Designing a nanobody against an Actinomycetes oxidoreductase C-terminal domain

An exposed strand edge beside a greasy patch poses a double problem. A binder must line up its backbone to replace hydrogen bonds with water, while its side chains fit the neighbouring nonpolar surface. Our target, an oxidoreductase C-terminal domain-containing protein from Actinomycetes, presents such a site. All structures and binding effects here come from computer prediction, not laboratory testing.

The target, possibly one domain of the protein: MSSPPARGPANWSYWYDSRIQFVGVPQADEIRVVWGSVDEHRFVALYRQGDRVTGALAVNGQREIMKYRMQIGRRTSWEEALEFAAKRNAAAPASA

The starting nanobody: QVQLVESGGGSVQAGGSLRLSCAASGSISSFKYLGWFRQAPGKEREGVAALNTGSGTTYYADSVKGRFTVSLDNAKNTVYLQMNSLKPEDTALYYCAAPKGNLSEPLAVLLYNYWGQGTQVTVSA

Residues are numbered sequentially along each chain, not by an antibody scheme. The binder works mainly through its CDR3 loop, where N102 and S104 pair with the backbone of target D29 and I31, and L103, A108, L110 and L111 supply nonpolar contacts. Mutations are always in the binder. Each design is built from, and compared with, the best so far, called the incumbent.

Design 1. After S104M, L111I and Y112F, how well does this binder bind?

Result: Far less well, by prediction. Binder S104 hydrogen-bonds to the backbone of target I31 and V33, binder L111 rests against target I31, and binder Y112 has no lasting contact. The variant cannot be placed reliably, and no one mutation can be blamed.

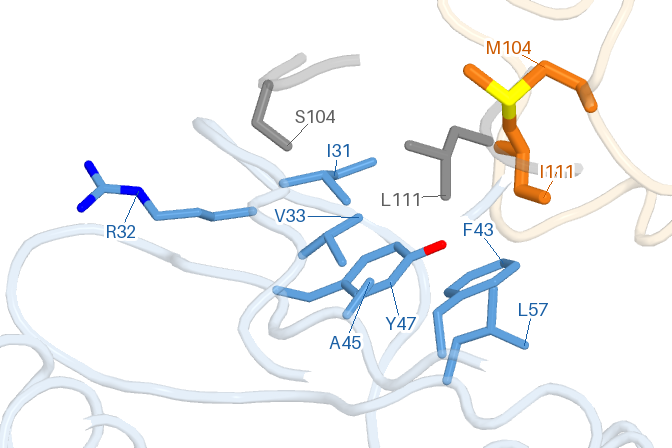
L111I and S104M near target I31, R32 and V33, with old side chains gray, new ones orange and target residues blue. Throughout, dashed lines are the polar contacts of just the one model drawn; the description keeps to bonds found in a majority of the models.

Design 2. What does L110I do to complex formation?

Result: Complex formation is predicted to be disfavoured. The leucine lies against target W15 and F43, whereas the isoleucine variant has no dependable placement. Isoleucine is equally greasy but branches nearer the backbone, which may fit poorly in this version of the loop.

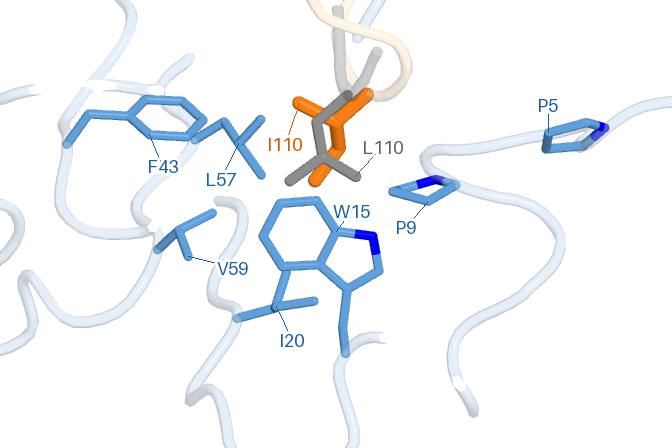
L110I beside target W15, F43 and L57.

Design 3. How does L110E stack up against the incumbent?

Result: Far behind it in predicted binding. The model finds no trustworthy complex. Putting a carboxylate against target W15 and F43 would probably strip it of water without offering a compensating charge.

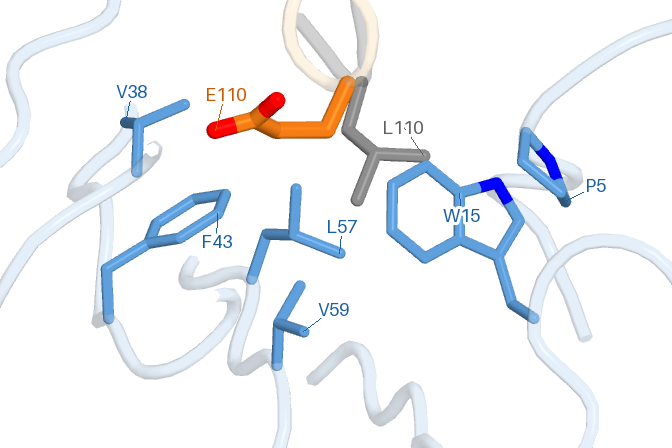
L110E, overlaid on the incumbent's pose, near target W15 and F43.

Design 4. Is G101V likely to strengthen binding?

Result: No, it is predicted to weaken it greatly. The glycine, in CDR3, only grazes target A28 and D29, and with valine the binding mode becomes uncertain. A branched side chain may crowd the start of the strand pairing.

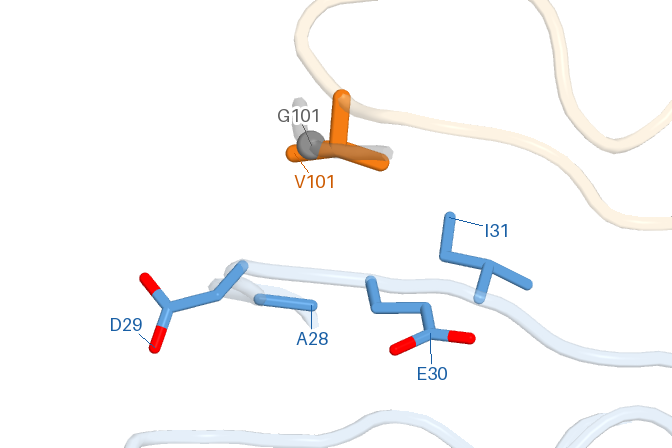
G101V beside target A28, D29, E30 and I31.

Design 5. Do S104Y and A108S reduce affinity for the target?

Result: Yes, computed affinity falls sharply. A bulky ring replaces the serine at the target strand, and a hydroxyl is added to the alanine touching target V38. Either could explain why no reliable complex emerges.

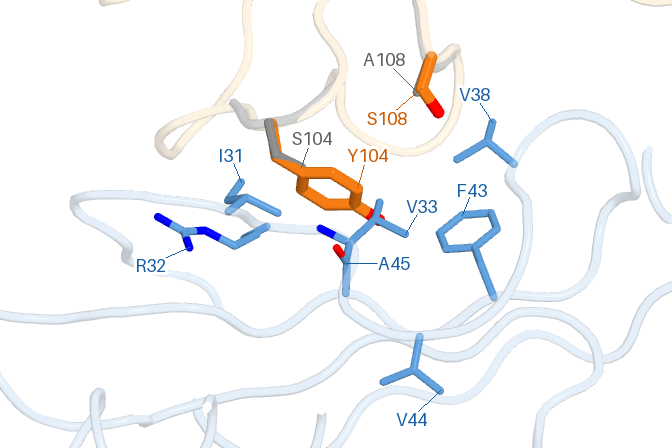
S104Y and A108S, overlaid on the incumbent's pose, near target R32, V33 and V38.

Design 6. Does S104R weaken the interaction?

Result: Yes, the modelled interaction is much weaker, and the binder's position is unresolved. The serine lies against target R32 and hydrogen-bonds to the target V33 backbone. Arginine might be repelled by R32, but since uncharged replacements also appear in losing designs, losing a small, well-fitted hydrogen-bonding residue is the broader inference.

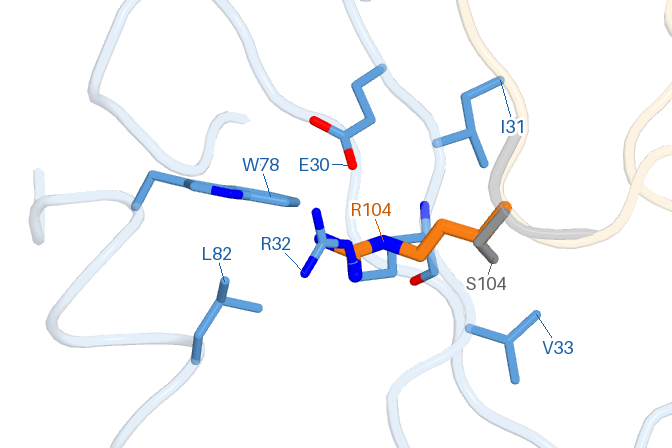
S104R, overlaid on the incumbent's pose, near target I31, R32 and V33.

Design 7. After N102A, how well does this binder bind?

Result: Better than before, by prediction, so it becomes the incumbent. Alanine keeps the backbone hydrogen bonds to target D29 and I31 but gives up asparagine's contact with target E30. The amide therefore seems dispensable, although the contacts do not explain the gain.

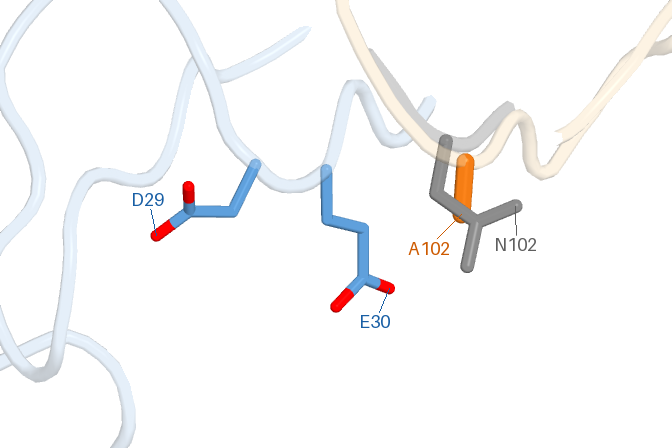
N102A beside target D29 and E30.

Design 8. What do V109L, L110I and N113G do to complex formation?

Result: It is predicted to be strongly disfavoured. In the incumbent, binder L110 now meets target W15 and I20, while binder V109 and N113 merely brush target W15 and I31, respectively. The variant lacks a credible placement, so the cause stays open.

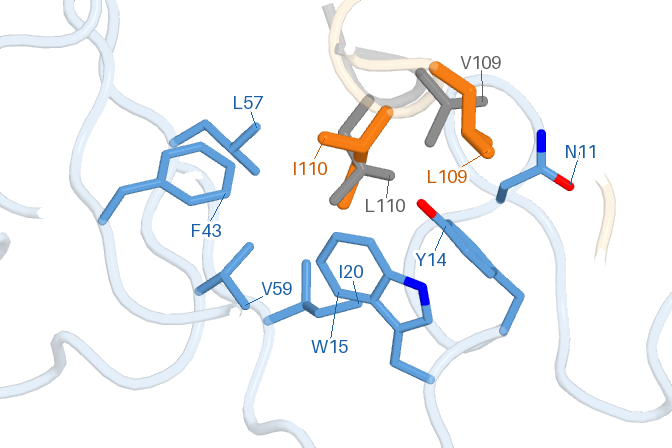
L110I and V109L near target Y14, W15 and I20.

Design 9. How does L110I alone stack up, now that alanine occupies position 102?

Result: Behind the incumbent in predicted binding. The binder repositions, and isoleucine retains target W15 and I20 while also reaching target F43 and L57. Wider contact need not mean better binding, and these contacts leave the loss unexplained.

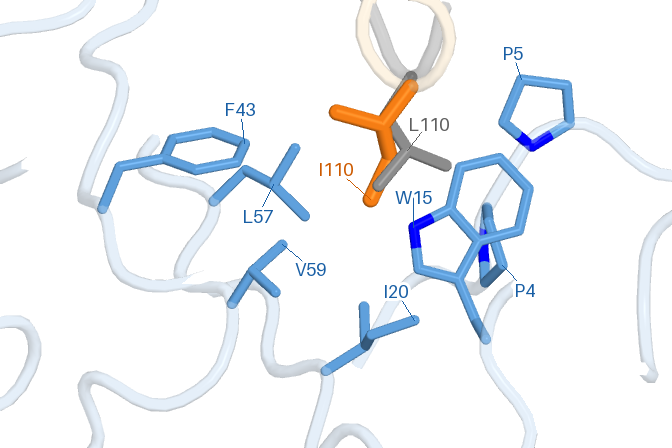
L110I among target W15, I20, F43 and L57.

Design 10. Are S104D, V109T and L111A likely to strengthen binding?

Result: No, a large loss is predicted, with no convincing complex. Together they put a charge at the strand pairing, make a peripheral residue polar and shorten the leucine covering target I31. Their effects cannot be separated.

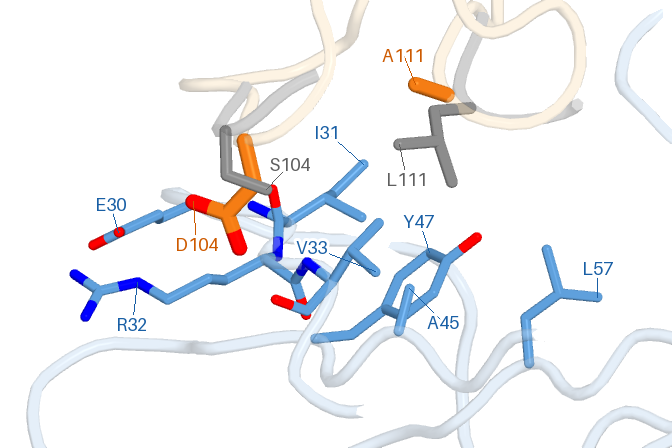
L111A and S104D, overlaid on the incumbent's pose, near target I31, R32 and V33.

Design 11. Does A102F reduce affinity for the target?

Result: Yes, predicted affinity drops steeply. The alanine pairs with target D29 and I31 through its backbone, but the phenylalanine variant cannot be positioned with confidence. A large ring probably suits this polar strand edge poorly.

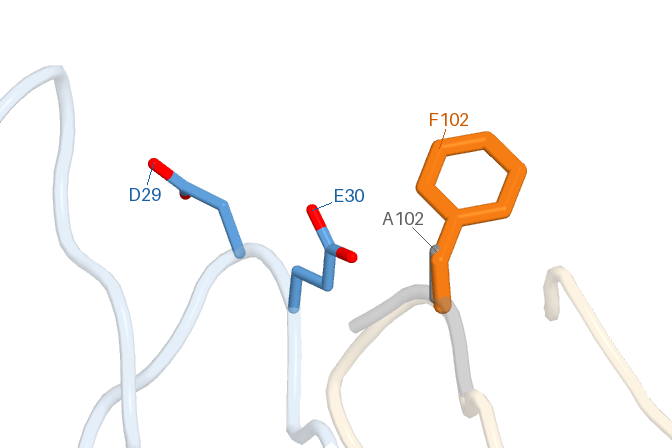
A102F beside target D29 and E30.

Design 12. Do A108L, L110F and N113R weaken the interaction?

Result: Yes, the computed interaction weakens. Binder L108 keeps target V38 and adds F43, while binder F110 keeps target W15 and I20 and adds F43 and V59. Position 113 trades a glancing contact with target I31 for equally faint ones with target A10 and P26. The binder moves, perhaps because the extra bulk pushes it from a better fit.

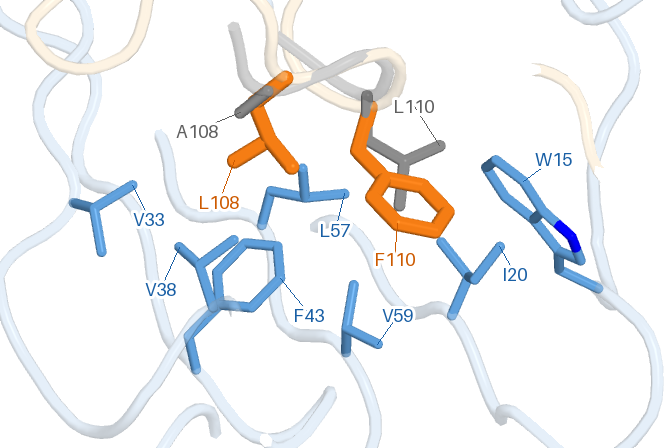
L110F and A108L near target W15, V38, F43 and V59.

Design 13. After A102I and L103R, how well does this binder bind?

Result: Much less well, according to the model, which settles on no clear arrangement. Isoleucine adds bulk at the backbone pairing, and arginine brings charge where leucine touches the nonpolar target I31. Either or both may be responsible.

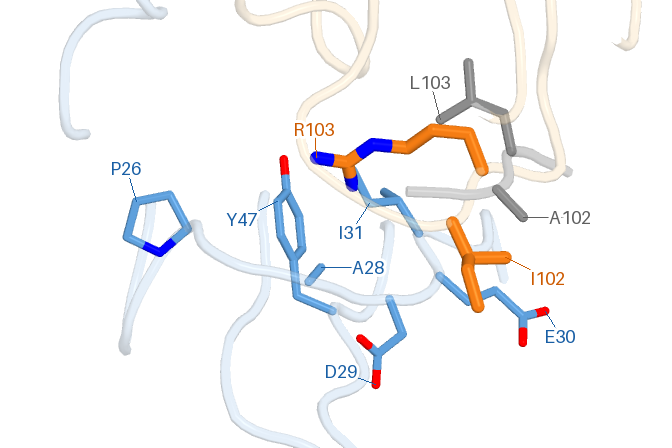
A102I and L103R, overlaid on the incumbent's pose, near target D29, E30 and I31.

Design 14. What does L110A do to complex formation?

Result: It is predicted to be heavily disfavoured, and the binder's placement becomes doubtful. A methyl group is probably too short to cover target W15 and I20 as leucine does. Position 110 seems to need reach as well as nonpolar character.

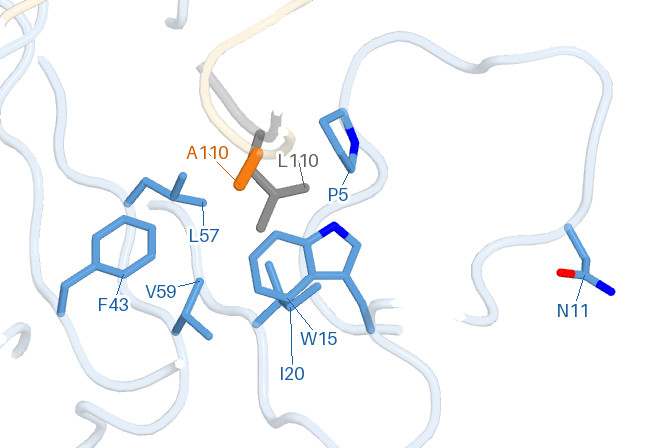
L110A near target W15, I20 and F43.

Design 15. How does L103W stack up against the incumbent?

Result: Far behind it in modelled binding. The leucine touches target I31 from between the strand-pairing residues, and with tryptophan no dependable complex appears. The indole may be too large to let those neighbours align.

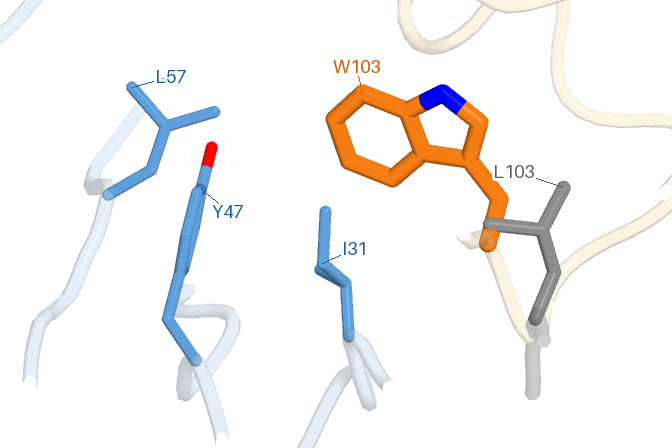
L103W near target I31, Y47 and L57.

Design 16. Are G101A, V109A and L111F likely to strengthen binding?

Result: Yes, a large gain is predicted, and all three pass into the new incumbent. The binder reseats itself. Binder A101 lies against target D29, E30 and I31, where glycine only skimmed the strand, and position 109 loses its faint touch on target W15. Binder F111 extends beyond target I31 to V33, F43 and A45. Plausibly the ring fills a nonpolar hollow and a methyl fits where valine does not, but no mutation is isolated here.

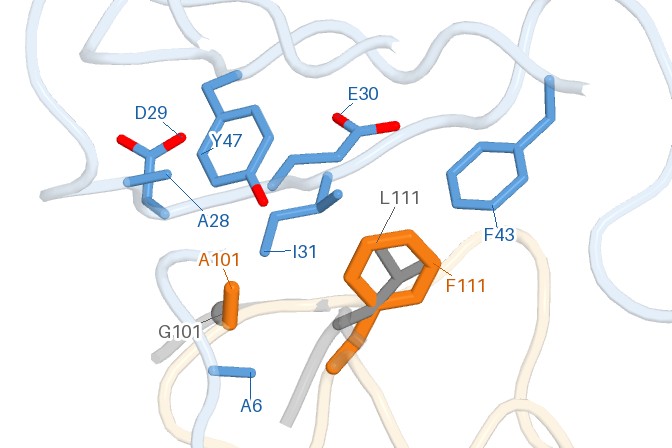
L111F and G101A near target D29, E30, I31 and F43.

Design 17. Do N52T, L110I and F111L reduce affinity for the target?

Result: Yes, expected affinity falls a long way. Position 52, in CDR2, has no consistent contact before or after. As the binder moves, position 110 exchanges target F43 for L57, and position 111 retains only target I31. This fits a role for the ring at 111 without proving it.

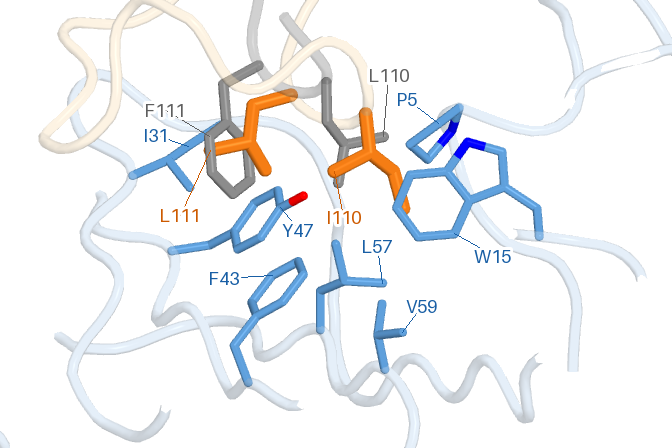
F111L and L110I near target I31, F43 and L57.

Design 18. Do P99V and L110I weaken the interaction?

Result: No, the predicted interaction tightens, and both mutations are kept. Binder I110 meets target W12, W15, F43 and L57, where leucine meets only F43. In the adjusted pose, binder F111 also reaches target L57, and K32 in the binder's CDR1 hydrogen-bonds to the target D29 backbone. Position 99 has no persistent contact with either residue there. Removing proline may let CDR3 settle differently, but neither mutation can be credited alone.

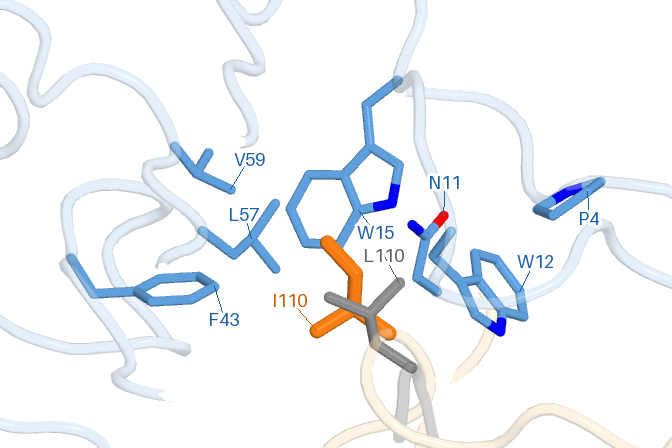
L110I among target W12, W15, F43 and L57.

Design 18 is the best overall, carrying P99V, G101A, N102A, V109A, L110I and L111F. Its interface is modelled confidently, and it is predicted to bind far better than the start.

The final nanobody: QVQLVESGGGSVQAGGSLRLSCAASGSISSFKYLGWFRQAPGKEREGVAALNTGSGTTYYADSVKGRFTVSLDNAKNTVYLQMNSLKPEDTALYYCAAVKAALSEPLAAIFYNYWGQGTQVTVSA

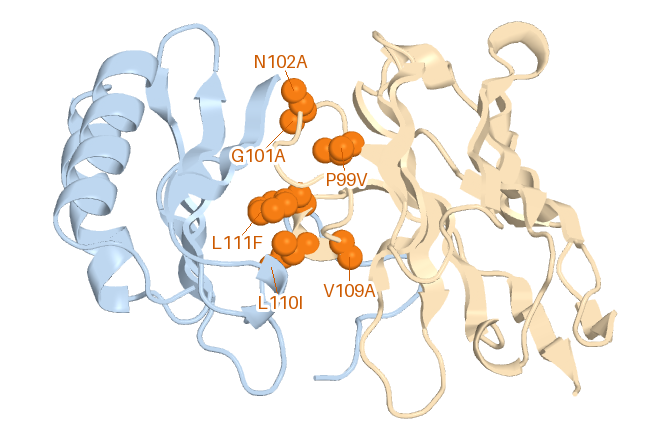
The whole final complex, with the target pale blue, the binder pale orange and side chains that differ from the start as orange spheres.

What does this target want? Along its strand from D29 to V33, the predictions favour backbone pairing by small binder residues: alanine at 101 and 102 and serine at 104, with leucine at 103 against target I31. Binder E105 on target V33, A108 on target V38 and the framework hydrogen bond from E44 to target H41 are present at both start and finish.

On the greasy patch, the predictions favour phenylalanine at binder 111, spanning target I31, V33, F43, A45 and L57, and a sizeable aliphatic residue at 110, facing target W12, W15, F43 and L57. Isoleucine at 110 depends on context, coming out ahead only alongside V99 in the loop that already carries A101, A109 and F111.

The predictions argue against valine at binder 101, large rings at 102 or 103, replacing the serine at 104, and an acidic or very short side chain at 110. They also caution against adding bulk simply to touch more of the target.